The target was the CRISPR-associated endoribonuclease Cas2 from Clostridiaceae: MIKGIVAYDITNNRYRNRLSKILENYAQRVQYSLFEFELPQDVHNKMLQDIEKLYRSYITYAYNAGNVDELTKSIRIYYMCEGCINKRLIYDYGKGDKKDKFII

The starting binder was an antibody Fv, with these heavy-chain and light-chain variable domains: VH: EVQLQQSGAELVKPGASVKLSCTASGFTYTNHRTHWVKQRPEQGLEWIGRIDQRDGITKYDPKFQGKATITADTSSNSAYLQLSSLTSEDTAVYYCSRDTISRPLEYWGQGTLVTVSA VL: DIQMTQSPSSLSASLGGKVTITCKASQDIGYFLAWYQHKPGKGPRLLIHYVSYLQPGIPSRFSGSGSGRDYSFSISNLEPEDIATYYCLQRDGTSTFGGGTKLEIK

This is the structural model for those sequences.
């Protein structure tokens, strides 16, 4: 299983919504623009292909429209090892499956 | 261990509304999606919809739009299914189910029987 | 919305035999297909996710395959505890169950 997060700062509504729809099939949203995933290798490779296709489409659109601000937006993917993901710290009001949300 | 506990059986009259609950325990940090599924006698499973309990965003099967309303209370780790304008077609067992990060509808509640009878 | 056509609606097979169940989606759903077992009086049980990945604890005699719109599920070396109704589920955006296949063992 390949584990990680996808983060993005895309502000264009159409492309942000399209990215969100892609990610909802592969991952779980944990913040507005942050998803966590846990995927077999071939499914993970497909997710990367889908993200790359969307981002190329977005940049082409933004370039042709002359929208310099949209050209600064990005998608970042960070990976976590098996043992590291269980060490996550979550600060969340009245939420979560644990009552003890500490800095360790 | 992960558990989903559903509210008890309901006997209701046509035209009324009912609200079912599903409370999760034993989950770790990340599972925020709860689904509702209908199972009528002699019929298969029907997906009603889901809620992402973190941000309250819902999705529904078109057949249940206007019939079902899914809500969540994040402080109690609970999700709810409200069924309105009840008819005999709404008589069924209703299951809640929860995703894990890697697996869809992995954990299931015990089911709640709703009986609509005049 | 995505429709799922599951076949057959019922099956009868012998112990130790093999059965195959199919699901056809109304559009390409890629990896977003899972298989469930449902027995009376219990909640459904996830068997296979992402088309072919077995849930932990599920015997390897259960298998799944397919791509695009056409998916298959097989049980080999049938055992008495395999008596159940089986469902595919698509989850490309929303979710849709197939119509189910009631398996009986004679």
């Amino acid at each position: 299983m390949i584990k990680g997060i996808v983060a993005y700062d895309i502000t264009n509504n159409r492309y942000r919504n399209r990215l969100s729809k892609i990610l909802e099939n592969y991952a779980q949203r944990v913040q507005y623009s942050l998803f966590e995933f846990e995927l077999p290798q071939d499914v993970h490779n497909k997710m990367l292909q889908d993200i790359e296709k969307l981002y190329r489409s977005y940049i082409t659109y933004a370039y042709n429209a002359g929208n310099v601000d949209e050209l600064t937006k990005s998608i970042r993917i960070y990976y976590m090892c098996e043992g590291c993901i269980n060490k996550r710290l979550i600060y969340d009001y009245g939420k979560g499956d644990k009552k003890d949300k500490f800095i360790i | 261990e992960v558990q989903l506990q559903q509210s008890g059986a309901e006997l209701v009259k046509p035209g009324a509304s009912v609200k079912l609950s599903c409370t999760a325990s034993g989950f770790t940090y990340t599972n925020h999606r709860t689904h509702w599924v209908k199972q009528r006698p002699e019929q298969g499973l029907e997906w009603i919809g889901r809620i992402d309990q973190r941000d309250g965003i819902t999705k529904y099967d078109p057949k249940f739009q206007g019939k079902a309303t899914i809500t969540a209370d994040t402080s109690s780790n609970s999700a709810y299914l409200q069924l309105s304008s009840l008819t005999s077609e709404d008589t069924a067992v209703y299951y809640c189910s929860r995703d894990t990060i890697s697996r869809p509808l992995e954990y299931w509640g015990q089911g709640t029987l709703v009986t609509v009878s005049a | 919305d995505i429709q799922m056509t599951q076949s057959p609606s019922s099956l009868s097979a012998s112990l130790g035999g093999k059965v195959t169940i199919t699901c056809k989606a109304s559009q390409d759903i890629g990896y977003f297909l899972a298989w469930y077992q449902h027995k009376p009086g219990k909640g459904p049980r996830l068997l296979i996710h992402y088309v072919s990945y077995l849930q932990p604890g599920i015997p390897s005699r259960f298998s799944g395959s397919g791509s695009g719109r056409d998916y298959s599920f097989s049980i080999s070396n049938l055992e008495p505890e395999d008596i159940a109704t089986y469902y595919c589920l698509q989850r490309d955006g929303t979710s849709t169950f197939g119509g189910g296949t009631k398996l009986e063992i004679k």

Residues are numbered sequentially along each chain, not by an antibody convention. Every structure and binding outcome here is a prediction, with no affinity measurement behind it.

The site spanned two helices of Cas2 and the neighboring strands. On one helix, target E24 formed salt bridges with heavy-chain R50 and K59, while target N25 hydrogen-bonded to light-chain R91, D92 and G93. Light-chain tyrosines covered target L39, P40 and, on the other helix, D42, V43 and K46. The heavy-chain loops reached the strands carrying target Q28 to V30 and E36 to E38. Each design was built from the current lead, initially this Fv, and compared with it.

The first design combined heavy-chain I101L with light-chain D92G and was predicted to be harmful to binding. The leucine kept the isoleucine's packing against target E36, F37 and E38 and also reached Q28. Glycine, having no side chain, gave up the aspartate's hydrogen bond to target N25, and the backbone bond from light-chain G93 to N25 went too. A new bond from the heavy-chain T100 backbone to target Q28 apparently did not compensate, though either substitution could have been responsible.

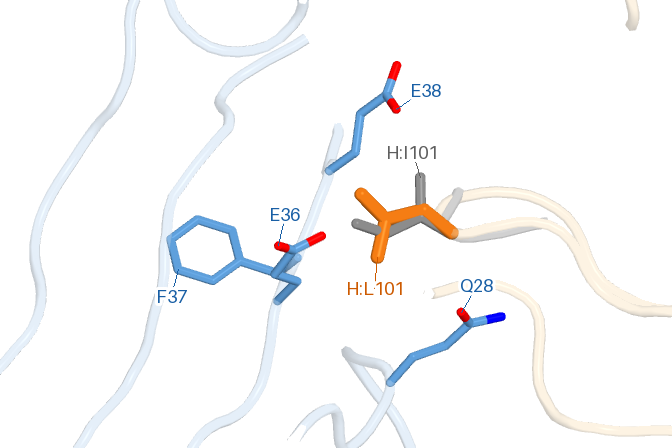
Heavy-chain I101L beside target Q28, E36, F37 and E38, with the old side chain in gray, the new one in orange and target residues in blue. In every panel, a dashed line is a polar contact in that particular model; only those that persist from model to model count as bonds in the text.

Light-chain D92E, tried alone, was predicted to be harmless, with no gain to justify keeping it. Glutamate preserved the charge in this CDR-L3 position but only grazed target N25, where the shorter aspartate had made a hydrogen bond. That bond therefore seemed dispensable on its own.

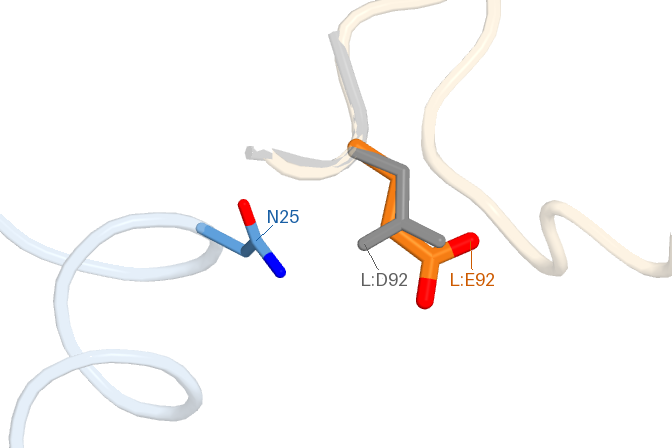
Light-chain D92E next to target N25.

Heavy-chain R33L together with heavy-chain T100L was predicted to be very harmful. The arginine, in CDR-H1, had hydrogen-bonded to the backbone of target E24 and A27, which a leucine side chain cannot do, whereas the threonine had hardly reached Q28. Losing the arginine was a plausible cause, but this design could not be placed reliably on the target, so its contacts could not be inspected.

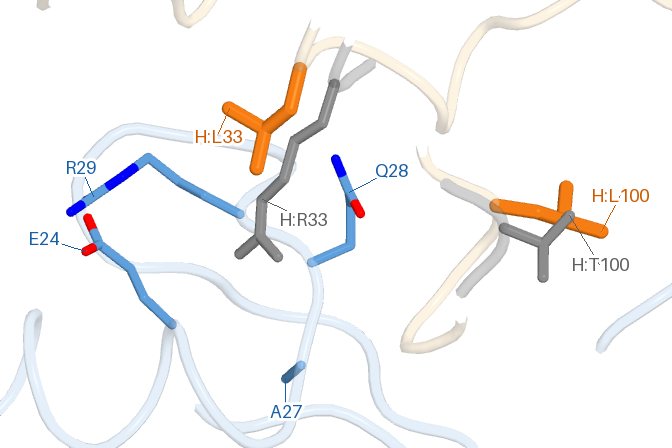
Heavy-chain R33L and T100L with target E24, A27, Q28 and R29.

For heavy-chain R33Y with light-chain F32Y, the prediction was also very harmful, and no dependable binding mode emerged. Tyrosine could not reproduce the arginine's charged, flexible reach toward the target backbone. In CDR-L1, the other substitution added a hydroxyl to a ring that had rested on target N25 and Y26. Either might have disrupted the fit.

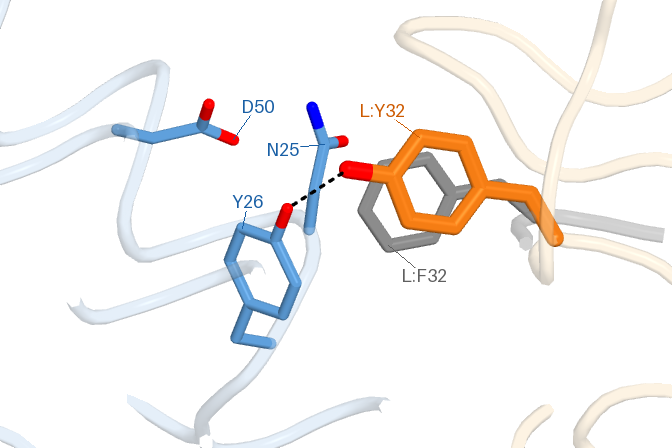
Light-chain F32Y near target N25, Y26 and D50.

Pairing heavy-chain F27Y with light-chain R91K was predicted to be harmful. The tyrosine packed against target D97, which the phenylalanine had only brushed. Lysine kept the positive charge in CDR-L3 but lost the arginine's hydrogen bond to the target N25 backbone, lying only loosely by E24 and N25. Even a conservative substitution can break a bond, although the blame here could not be assigned to one residue.

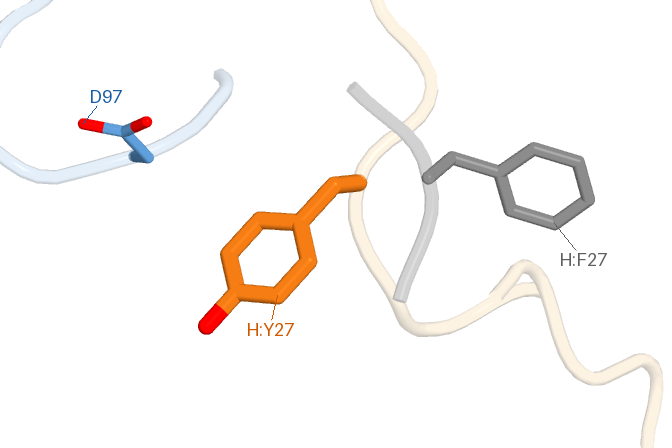
Heavy-chain F27Y beside target D97.

The design with heavy-chain H32S and light-chain R91H was predicted to be harmless, and the current lead stayed. The small serine nearly lost touch with target Q28, against which the histidine had packed. Light-chain H91 made no bond to the target N25 backbone, and the salt bridge from heavy-chain R50 to target E24 disappeared. The contacts did not explain this tolerance, but it cautioned against treating light-chain R91 as essential.

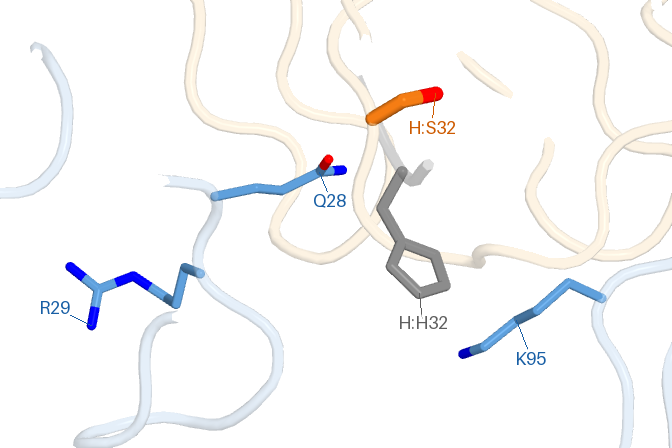
Heavy-chain H32S with target Q28, R29 and K95.

Heavy-chain S102T plus light-chain Y50P was predicted to be severely harmful. The serine had sat against target E38, and the tyrosine, in CDR-L2, had covered the nonpolar patch of L39, P40 and V43. Proline offers far less surface and constrains the backbone, making it the likelier culprit, but the modelled complex was too uncertain to confirm this.

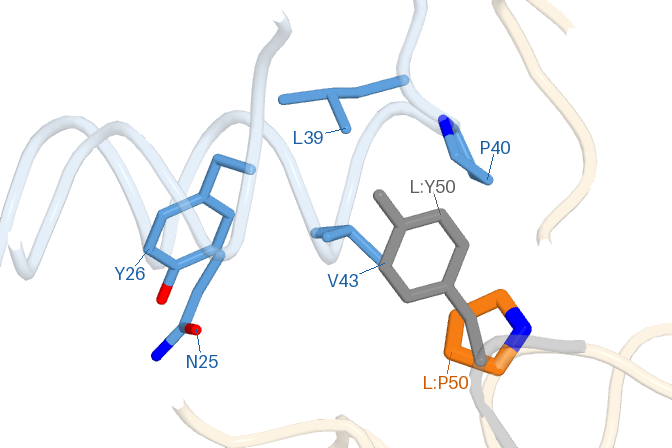
Light-chain Y50P, laid onto the earlier design's pose, with target N25, Y26, L39, P40 and V43.

On its own, light-chain Y53F was predicted to be harmful. The tyrosine had packed on target P40 and D42 and hydrogen-bonded to D42, while phenylalanine retained only the P40 contact. Light-chain Y31 also lost its bond to D42. Since the substitution removed just a hydroxyl, this position appeared to need a polar tip for the acidic residue as well as a ring for the proline.

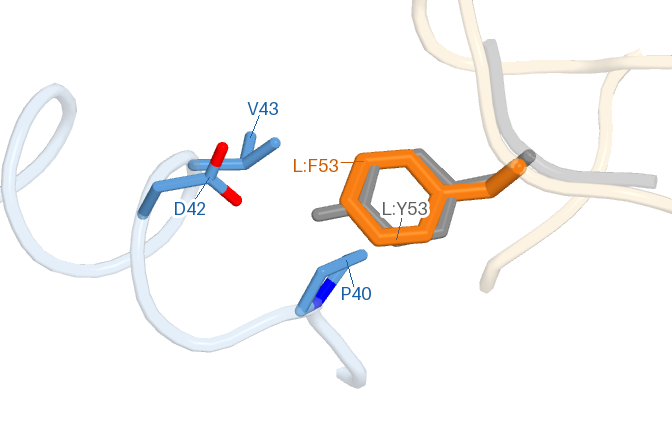
Light-chain Y53F against target P40, D42 and V43.

Heavy-chain R54L and heavy-chain S102N were together predicted to be harmless and were not carried forward. In CDR-H2, leucine traded the arginine's packing and backbone hydrogen bond at target V30 for packing on R29 and Q31. In CDR-H3, asparagine stayed against target E38 and added a hydrogen bond to it. Gains and losses may have cancelled.

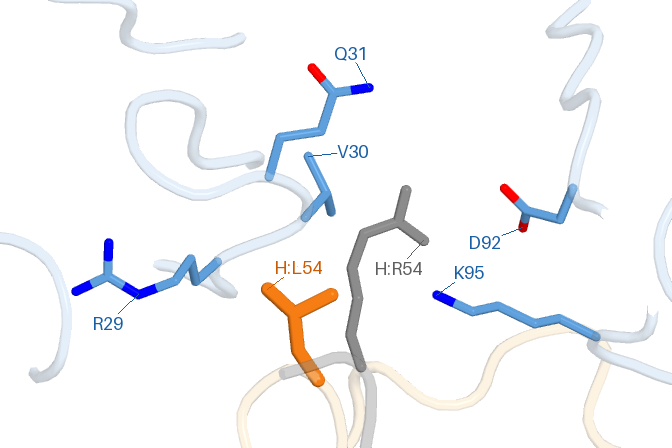
Heavy-chain R54L among target R29, V30, Q31, D92 and K95.

Next came heavy-chain T28K with heavy-chain S102Y, a pair predicted to be harmful. Neither threonine nor lysine at position 28 held a steady contact with Cas2. The tyrosine packed on target E38 as serine had, but the antibody shifted on the site. One reading is that a position able to take a small asparagine had too little room for an aromatic ring.

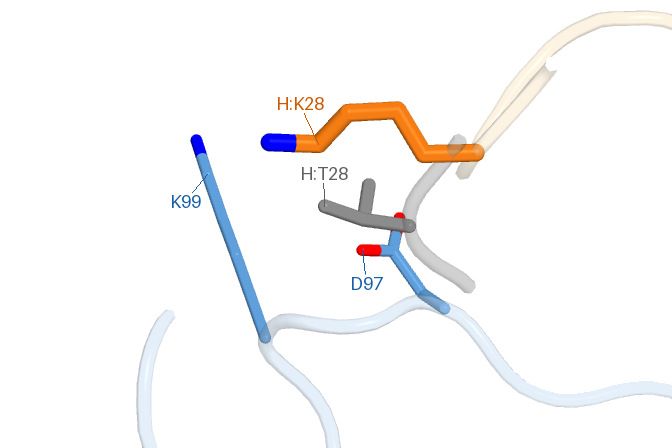
Heavy-chain T28K near target D97 and K99.

Combining heavy-chain Y29D with heavy-chain R54K was predicted to be helpful, and this design became the current lead. The aspartate gave up the tyrosine's packing on target I90 without finding a steady partner. The lysine left target V30, where arginine had bonded to the backbone, and formed a salt bridge with target D92 in a nearby loop. That charge pair was the most visible explanation, though neither substitution was tried alone.

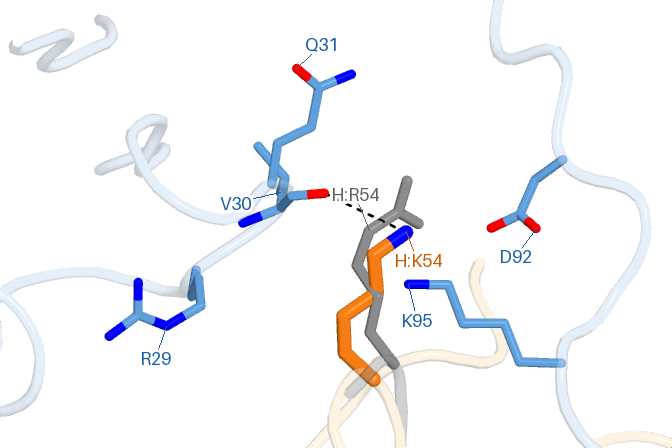
Heavy-chain R54K among target R29, V30, Q31, D92 and K95.

On this new background, heavy-chain R50K with light-chain F32Y was predicted to be very harmful and yielded no trustworthy pose. In the current lead, the arginine only skimmed target E24, while the phenylalanine packed on N25 and Y26. Both designs containing light-chain F32Y had now fared very badly, suggesting that the extra hydroxyl fitted poorly there, but each also replaced a heavy-chain arginine.

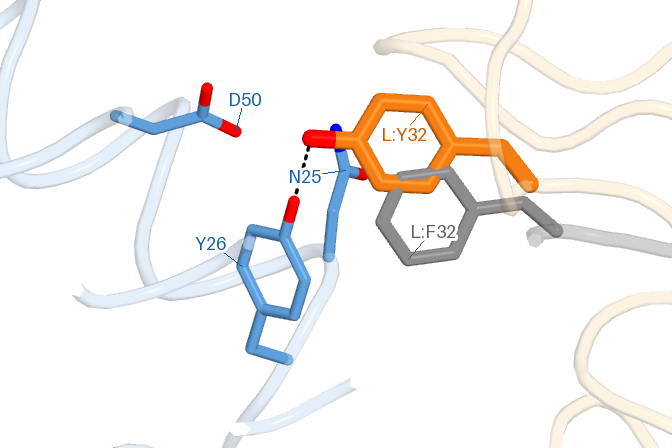
Light-chain F32Y with target N25, Y26 and D50.

The prediction for heavy-chain H32S with light-chain Y50V was harmful. The histidine, which in the current lead hydrogen-bonded to target Q28, became a serine that scarcely reached it. Valine still touched target P40 and V43 but lost the tyrosine's contact with L39. Elsewhere, heavy-chain I101 gained packing on Q28, and heavy-chain D29 came close to the like charge of target E36. Thinner nonpolar coverage, the lost bond and charge repulsion could all have contributed.

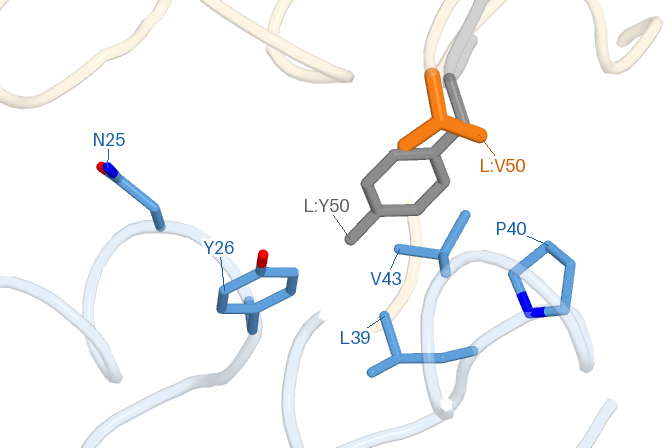
Light-chain Y50V beside target N25, Y26, L39, P40 and V43.

Light-chain Y50L and light-chain Y53R, made together, were predicted to be strongly harmful. Leucine, like valine, reached target P40 and V43 but missed L39. Arginine might have seemed a natural partner for target D42, yet it touched only P40, losing the tyrosine's hydrogen bond. Although the heavy-chain T100 backbone gained a bond to target Q28, the result suggested that this surface suited broad tyrosine rings better than aliphatic or charged replacements.

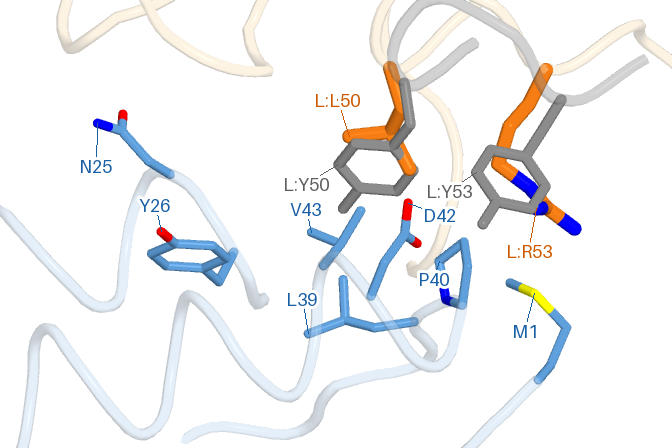
Light-chain Y50L and Y53R with target M1, N25, Y26, L39, P40, D42 and V43.

The single substitution light-chain F32L was predicted to be helpful and joined the current lead. Phenylalanine had packed on target N25 and Y26, whereas leucine packed only on N25, so added contact did not explain the gain. A smaller nonpolar side chain may have sat more comfortably against the helix, which would also fit the poor showing of the designs with tyrosine here.

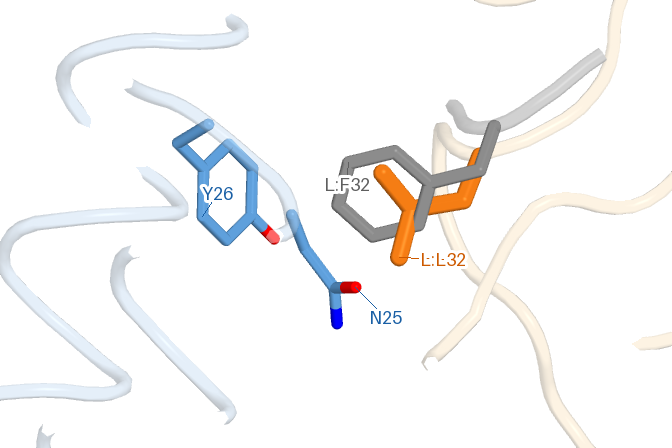
Light-chain F32L against target N25 and Y26.

Heavy-chain H32N by itself was predicted to be harmless and was not adopted. The histidine's packing on target Q28 gave way to a hydrogen bond from the asparagine to the R29 backbone, apparently an even exchange.

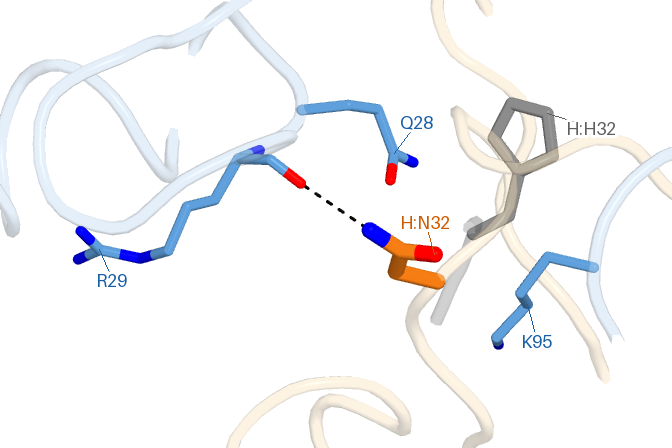
Heavy-chain H32N with target Q28, R29 and K95.

Heavy-chain H32N accompanied by heavy-chain D55F was predicted to be helpful, and both substitutions were kept. This time the asparagine hydrogen-bonded to target Q28. In CDR-H2, phenylalanine gave up the aspartate's salt bridge with target R29 but packed along R29, V30, Q31 and Y32. Heavy-chain I57 also gained contact with R29, while heavy-chain R33 lost some packing on E24. Because H32N alone had made little difference, the gain pointed to D55F, at least alongside the asparagine. Broad packing probably outweighed a salt bridge whose partners could also be satisfied by water.

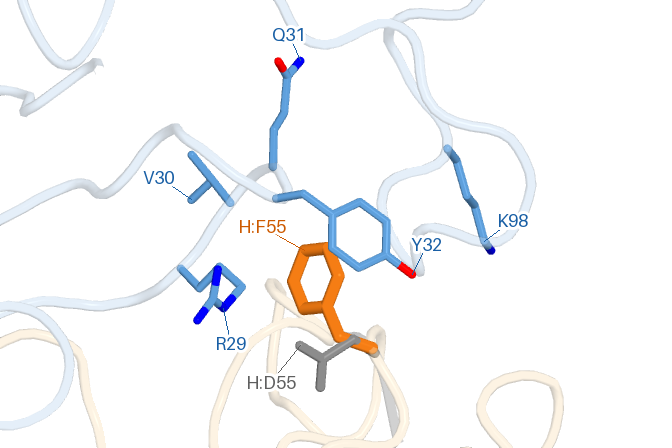
Heavy-chain D55F along target R29, V30, Q31 and Y32, with K98 also drawn.

This design was the best overall, carrying heavy-chain Y29D, H32N, R54K and D55F and light-chain F32L. It was predicted to bind far better than the starting Fv, and in its confidently modelled interface heavy-chain D29 had found a salt bridge with target K95.

Its sequences were: VH: EVQLQQSGAELVKPGASVKLSCTASGFTDTNNRTHWVKQRPEQGLEWIGRIDQKFGITKYDPKFQGKATITADTSSNSAYLQLSSLTSEDTAVYYCSRDTISRPLEYWGQGTLVTVSA VL: DIQMTQSPSSLSASLGGKVTITCKASQDIGYLLAWYQHKPGKGPRLLIHYVSYLQPGIPSRFSGSGSGRDYSFSISNLEPEDIATYYCLQRDGTSTFGGGTKLEIK

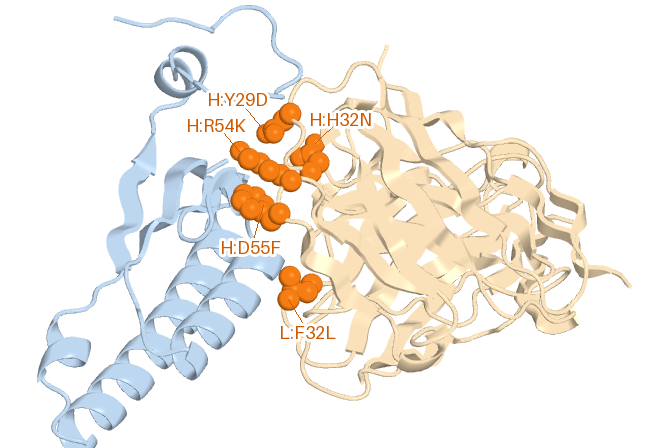
The whole final complex, with Cas2 in pale blue, the antibody in pale orange and the side chains that differ from the start as orange spheres.

Taken together, the predictions favored tyrosines at light-chain 50 and 53, to cover target L39, P40 and V43 and hydrogen-bond to D42, with light-chain Y31 packed alongside. At target N25 they favored a compact leucine at light-chain 32, backed by hydrogen bonds from CDR-L3. Around target E24, the best design kept the basic heavy-chain R33, R50 and K59. Along the strands, the predictions favored an aromatic ring at heavy-chain 55 over target R29 to Y32, with polar heavy-chain N32 at Q28 and nonpolar heavy-chain I101 on E36 to E38. Heavy-chain K54 and D29 supplied complementary charges for target D92 and K95. The clearest thing to avoid was removing the hydroxyl of light-chain Y53. On the evidence of paired substitutions only, the predictions also argued against replacing heavy-chain R33, shrinking light-chain Y50, and putting tyrosine at light-chain 32 or heavy-chain 102.